# Minibinder variants against a DUF6129 family protein

The target is a DUF6129 family protein from Betaproteobacteria.

Target sequence: MISADQLARIGEAVSTAGTADALRKAFPGLHFTECSADDVSPRYKVALSVPGYDLYLVSGATGHCLEFTGDLDSATGIVIAAQVDDE

Starting binder sequence: SPREEALRIGKEVAEEVFEEFKDEPSAKGVRIIVEQPTPTRLDVIFKGASRDLAIRMAILMDKRLEKRFAELNKKYRGPKGNPIKHANFFIQ

Backbone model:
Amino acid sequence: MISADQLARIGEAVSTAGTADALRKAFPGLHFTECSADDVSPRYKVALSVPGYDLYLVSGATGHCLEFTGDLDSATGIVIAAQVDDE
Amino acid sequence: SPREEALRIGKEVAEEVFEEFKDEPSAKGVRIIVEQPTPTRLDVIFKGASRDLAIRMAILMDKRLEKRFAELNKKYRGPKGNPIKHANFFIQ
Repeated sequence: MISADQLARIGEAVSTAGTADALRKAFPGLHFTECSADDVSPRYKVALSVPGYDLYLVSGATGHCLEFTGDLDSATGIVIAAQVDDE
Repeated sequence: SPREEALRIGKEVAEEVFEEFKDEPSAKGVRIIVEQPTPTRLDVIFKGASRDLAIRMAILMDKRLEKRFAELNKKYRGPKGNPIKHANFFIQ
């Protein structure tokens, strides 16, 4: 479960720190995974976009199905997808 | 058959994706199992994987499988087709 307020704070922290390790320390109840935004299927909806990163919600635990979710209530983690800035 | 092709595609994509990660220390001892419990659903199980590795592999597999399933479903349109809808990903 992630609150809308928590998601906003995570977005601010991503813009500042930019690493999953820093976020794990600041939000120890959540899982953080980094990837390239190019790796994520376009069918999934970005939960929050900040400069340089798209954030996606992920649900699931060991023994359960892992999936992208649009639902803050079911989310257990965040995928931090680095936007490709190839200008 | 489309079901047999879907299973083979799932195993092929799993092998391709795992190859990209196999040199990471966290990939040691990891196995990927692909099953098809129904005509429309593929199950992918990451045995021994960390959550981080499993999510990273699942992201790549899901995107590749989306493309491959769209191609397969297009090939087998009509009354004989059973459209593959998606893959589910699990950690064990």

All structures and binding changes here are computed by a model rather than measured.

## Helix 2 and the strand 3 pairing

The variant E66R+F90L is predicted to bind worse than the starting design, which remains the parent. Binder Glu66, on helix 2, hydrogen-bonds to target Ser41 and forms a salt bridge with target Arg43, while binder Phe90, on strand 3, rests against target His64 and Cys65. The variant cannot be placed reliably on the target. Repulsion between two arginines is a plausible cause, but the loss of the aromatic ring may also count.

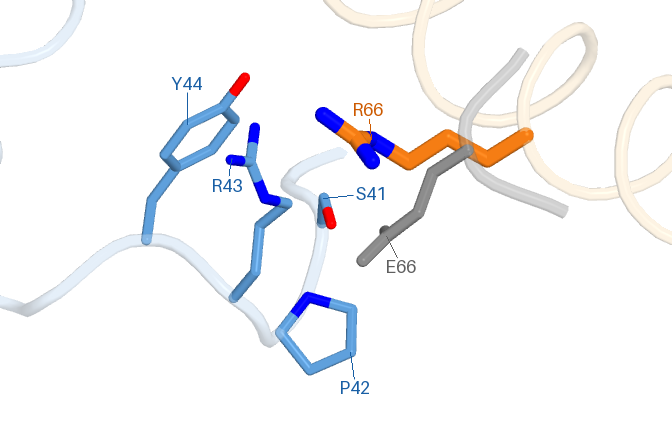
Binder edit E66R, with the old side chain in gray, the new one in orange, and target Ser41, Pro42, Arg43 and Tyr44 in blue. The close-ups each come from a single predicted structure, whose polar contacts are dashed; the text goes by what most predictions agree on, which may be fewer bonds.

F89Y is predicted to be neutral and is not kept. Both phenylalanine and tyrosine at this strand 3 position make a backbone hydrogen bond to the backbone of target Leu66. That bond does not involve the ring, which probably explains why an added hydroxyl matters little.

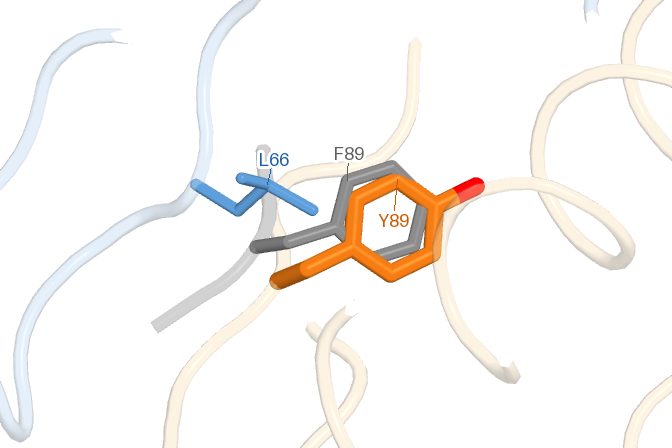
Binder edit F89Y beside target Leu66.

K63H+F89L scores far below the parent. On binder helix 2, Lys63 donates a hydrogen bond to the backbone of target Asp38 and lies along target Asp39 and Ser41. Histidine may be too short to do the same, and leucine may support the strand paired with target Leu66 less well. With no dependable model of the bound variant, neither idea can be checked.

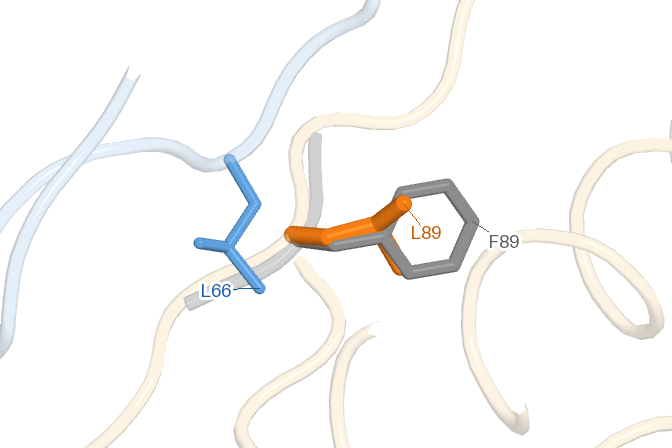
Binder edit F89L near target Leu66, with the variant superimposed on the parent's pose.

R56Y+K63M leaves predicted binding about the same, and the parent stays. Both edits are on helix 2, where position 56 trades target Thr33 for Cys35. Binder Met63 gives up the hydrogen bond to target Asp38 and touches target Ser41 and Pro42. The lysine's bond therefore seems dispensable here, although the two edits could offset each other.

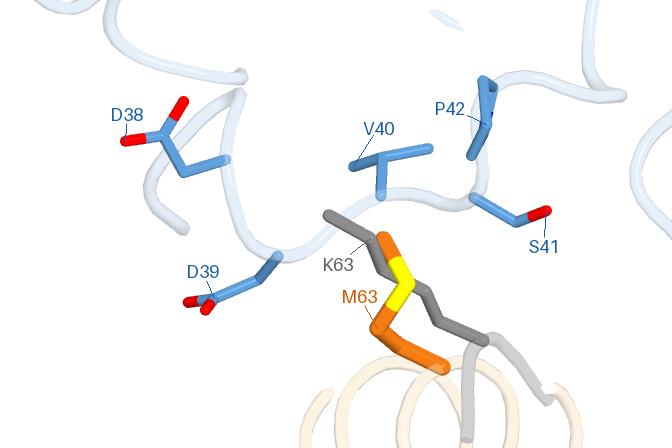
Binder edit K63M alongside the target segment from Asp38 to Pro42.

## The helix face opposite target Tyr44, Leu66 and Phe68

A58M+D62I is predicted to bind far better and becomes the parent. Binder Ala58 has no consistent contact with the target, whereas the long, nonpolar Met58 reaches target Leu66 and Phe68. At binder position 62, a salt bridge to target Arg43 and a hydrogen bond to target Tyr44 disappear, leaving isoleucine against the rings of Tyr44 and Phe68. Binder Ile59 also picks up target Cys35. Added hydrophobic burial is a likely explanation, though this variant alone cannot divide the credit.

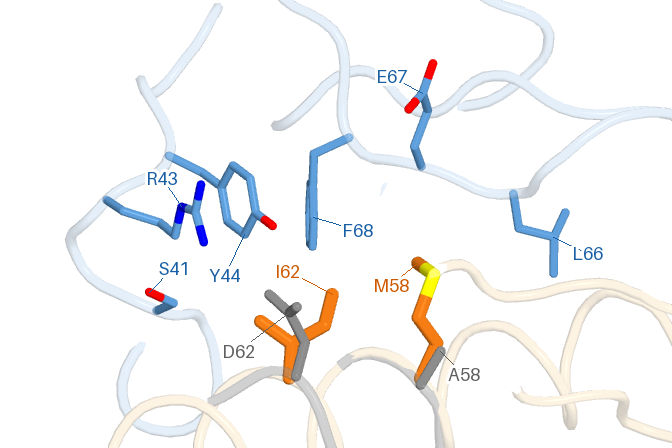
Binder edits A58M+D62I with target Arg43, Tyr44, Leu66 and Phe68.

For R56H+I62W, the predicted effect is strongly negative. Binder His56 keeps the arginine's contact with target Thr33 and adds Cys35. Binder Trp62 touches and hydrogen-bonds to target Tyr44 but lacks the isoleucine's contact with target Phe68. The indole may be too bulky for this site, although a cost from the histidine cannot be excluded.

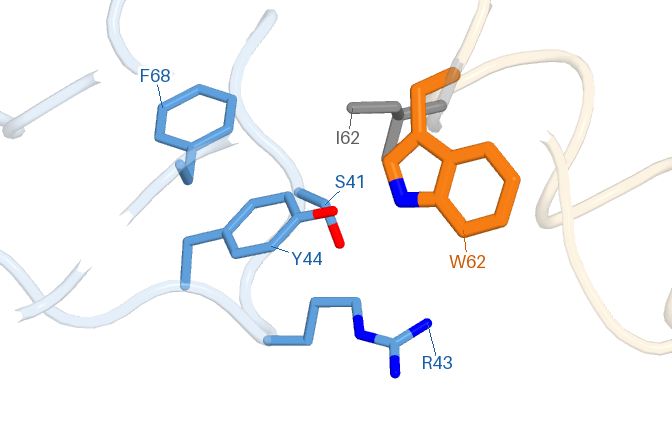
Binder edit I62W among target Ser41, Arg43, Tyr44 and Phe68.

I62D scores level with the parent, which keeps Ile62. The aspartate loses target Phe68 but recovers its bonds to target Arg43 and Tyr44, and binder Lys63 gains contact with target Ser41. Polar and nonpolar contacts appear to be a fair exchange here. Because this variant differs from the start only by A58M, it assigns the earlier large gain to the methionine.

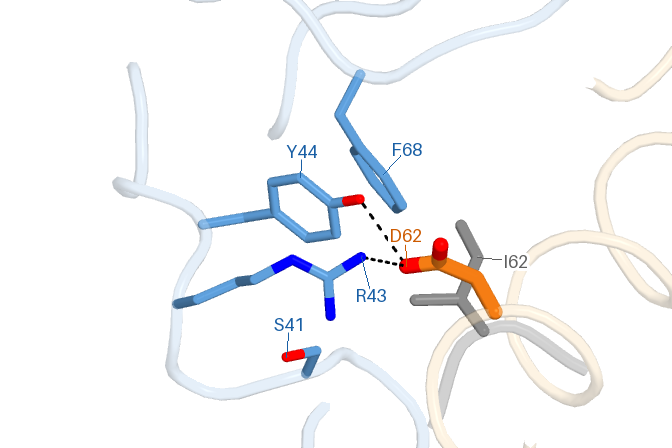
Binder edit I62D with target Ser41, Arg43, Tyr44 and Phe68.

A54Y+M58Y is much less likely to bind than the parent, by the model. Binder Tyr54 leans on target Leu66, which alanine only grazes. Binder Tyr58 covers target Leu66, Glu67 and Phe68 and hydrogen-bonds to the Phe68 backbone. Despite further new contacts nearby, binder Arg51 loses its hydrogen bonds to target Gly60 and Thr76, and binder Asp52 loses its bond to target Thr33. The large rings may shift how the helix sits, at a cost that the extra contacts do not repay.

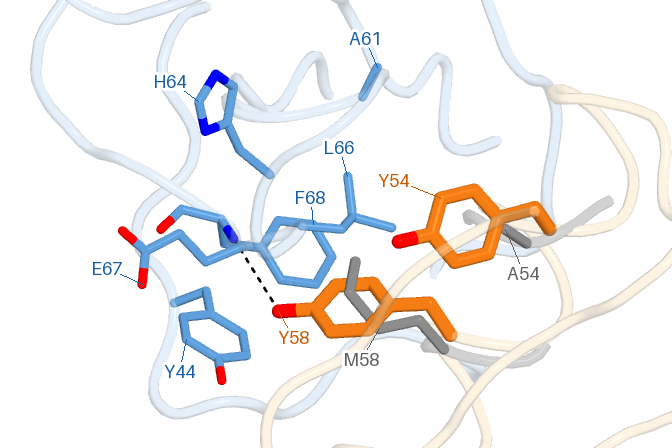
Binder edits A54Y+M58Y near target Ala61, His64, Leu66, Glu67 and Phe68.

## The N-terminal half of helix 2

I55T is predicted to be beneficial and is carried forward. Like isoleucine, binder Thr55 sits against target Thr33. Nearby, binder Arg51 now touches target Leu66, and binder Met58 extends to target Glu67. A smaller, more polar side chain may let the helix settle more comfortably, since the threonine itself gains no partner.

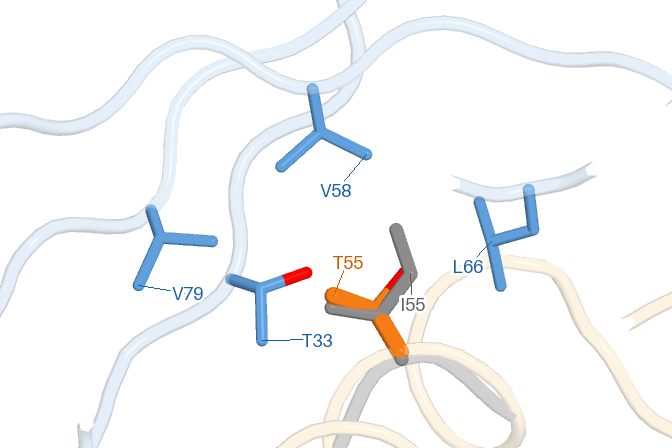
Binder edit I55T with target Thr33, Val58, Leu66 and Val79.

With M58V, the binder is predicted to bind far worse than the new parent. Methionine spans target Leu66, Glu67 and Phe68, but the short, branched valine only brushes Leu66. Taken with the alanine result, this suggests that the position needs reach as well as hydrophobicity.

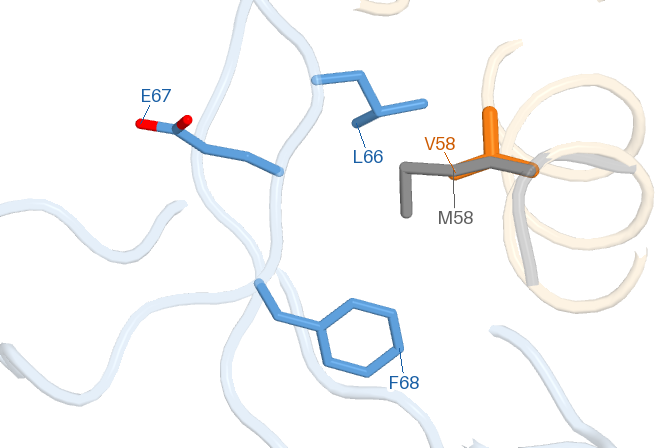
Binder edit M58V opposite target Leu66, Glu67 and Phe68.

R51V+I62D scores above the parent and replaces it. Binder Val51 stays against target His31 but gives up the arginine's contact with target Leu66 and its hydrogen bonds to Gly60 and Thr76. Binder Asp62 again bonds to target Arg43 and Tyr44. Elsewhere, binder Phe46 meets target Leu66 and binder His86 hydrogen-bonds to target Arg43, while binder Asn88 leaves target Cys65. I62D alone is neutral in the earlier parent, so R51V is the likelier source of the gain, perhaps because a compact side chain permits these adjustments.

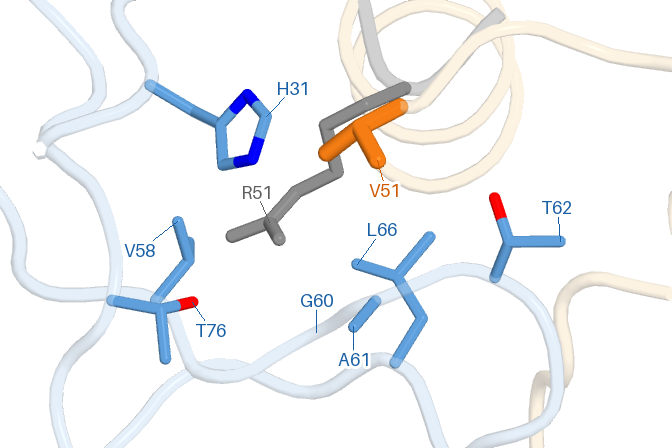
Binder edit R51V with target His31, Gly60, Leu66 and Thr76.

The predicted effect of D52Y+Q92G is large and negative. Binder Asp52 forms a salt bridge with target Arg24 and a hydrogen bond with Thr33, whereas tyrosine merely rests on Thr33. At the end of binder strand 3, Gly92 loses the glutamine's faint contacts with target Thr62 and Gly63. Binder His86 also parts from target Arg43. Loss of the charge pair is a reasonable explanation, but glycine could also loosen the strand.

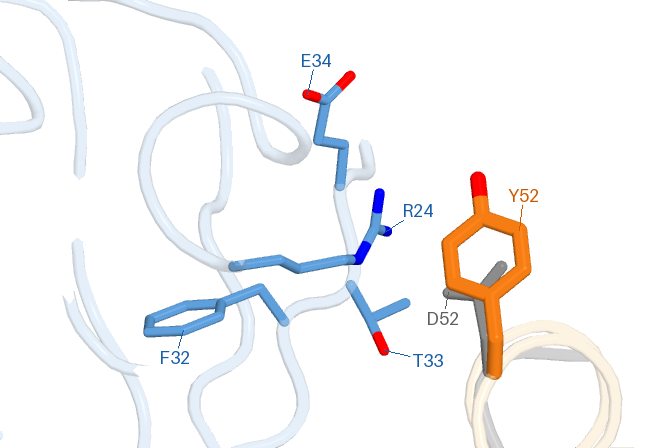
Binder edit D52Y near target Arg24, Phe32, Thr33 and Glu34.

## A binder loop and the surface around target Asp39

P79D makes no appreciable difference to predicted binding and is not retained. Neither proline nor aspartate at this binder loop position keeps in contact with the target, which fits the neutral result.

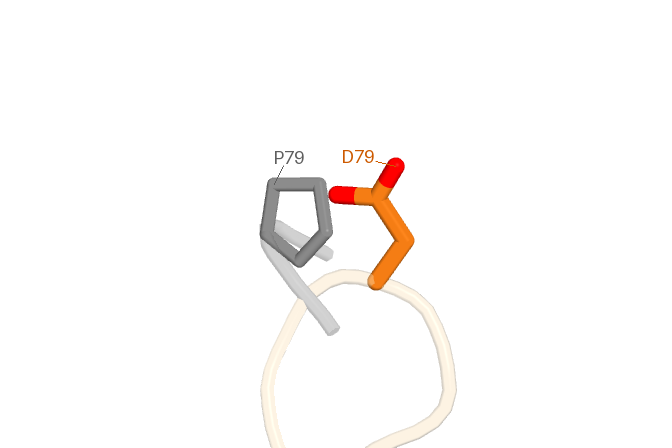
Binder edit P79D, with the parent overlaid on the variant's pose and no target residue near enough to draw.

By the model, E66M makes binding less likely. Methionine touches target Pro42 but cannot reproduce the glutamate's hydrogen bond to target Ser41 or its salt bridge with Arg43. Binder His86 loses its hydrogen bond to that arginine too. This points to a preference for an acidic residue at this end of helix 2, consistent with the variant containing E66R.

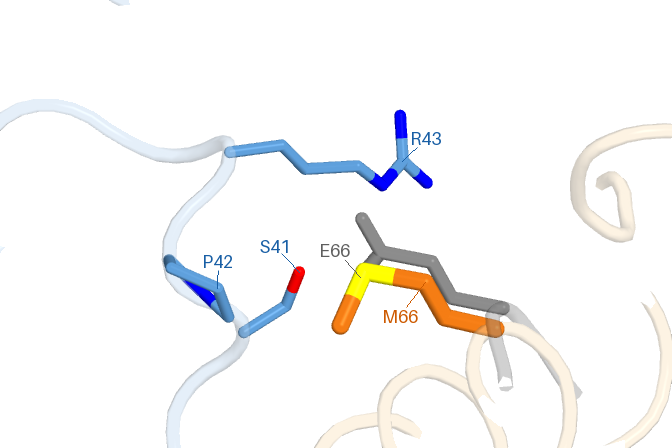
Binder edit E66M beside target Ser41, Pro42 and Arg43.

I59E is predicted to be severely deleterious. In the middle of binder helix 2, Ile59 nestles among target Cys35, Asp39, Val40, Phe68 and Val79. The variant yields no trustworthy bound structure, but burying a carboxylate in this largely nonpolar pocket, next to an aspartate, would be expected to be costly.

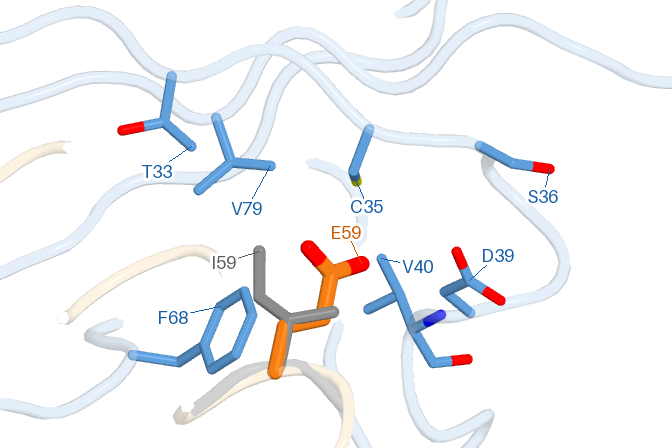
Binder edit I59E, with the variant placed on the parent's pose, among target Cys35, Asp39, Val40, Phe68 and Val79.

D52A+K63L scores below the parent. Binder Ala52 loses the salt bridge to target Arg24 and hardly reaches Thr33. Binder Leu63 still lies along target Asp39 and Ser41 but cannot hydrogen-bond to the Asp38 backbone, and binder His86 loses target Arg43. Since a variant with Met63 is tolerated, removal of Asp52 may be the greater cost, though neither edit is tested alone.

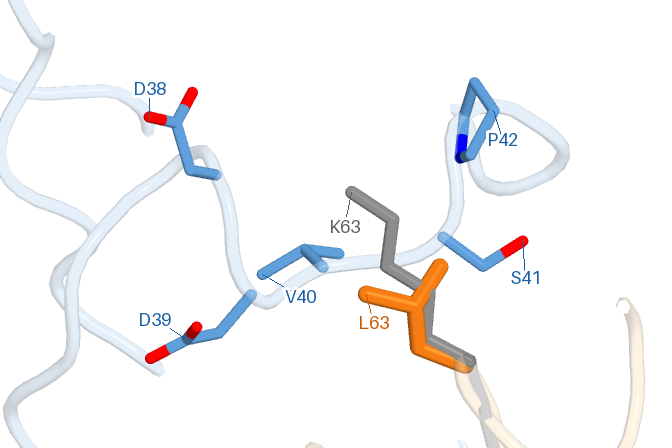
Binder edit K63L along target residues Asp38 to Pro42.

## The interface as a whole

The best design carries R51V+I55T+A58M, with position 62 back at its original aspartate, and is predicted to bind far better than the start. Its interface is modelled with confidence.

Final binder sequence: SPREEALRIGKEVAEEVFEEFKDEPSAKGVRIIVEQPTPTRLDVIFKGASVDLATRMMILMDKRLEKRFAELNKKYRGPKGNPIKHANFFIQ

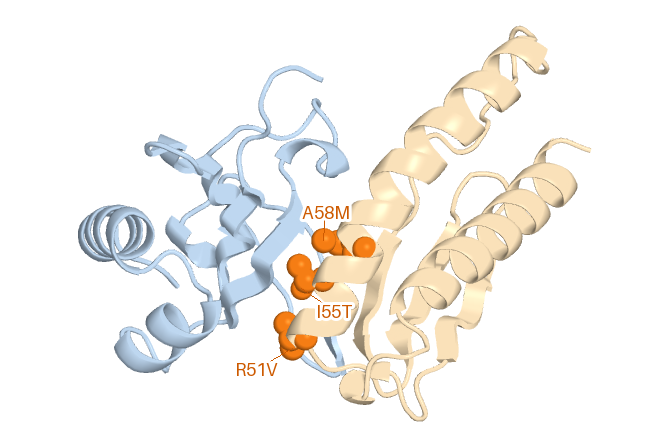
The final complex, with the target in pale blue, the binder in pale orange and side chains that differ from the start as orange spheres.

The predictions favor a binder helix with a hydrophobic center. Binder position 58 does best with a long, flexible, nonpolar side chain, methionine, that reaches target Leu66 and Phe68, while binder Ile59 fills the pocket around target Val40, Phe68 and Val79. Compact residues, valine and threonine, suit binder positions 51 and 55. Alongside the helix, binder Phe89 and Ile91 pair through their backbones with target Leu66, Gly63 and His64, and tyrosine serves equally at 89.

Around that center, the model favors acidic residues facing the target's arginines: binder Glu66 opposite Arg43 and, on evidence from paired edits only, binder Asp52 opposite Arg24. Binder position 62 accepts either aspartate or isoleucine. The predictions argue most clearly against a negative charge at binder position 59, a short side chain at 58 and loss of the acid at 66. Less directly, they also discourage bulky aromatics at binder positions 52, 54, 58 and 62.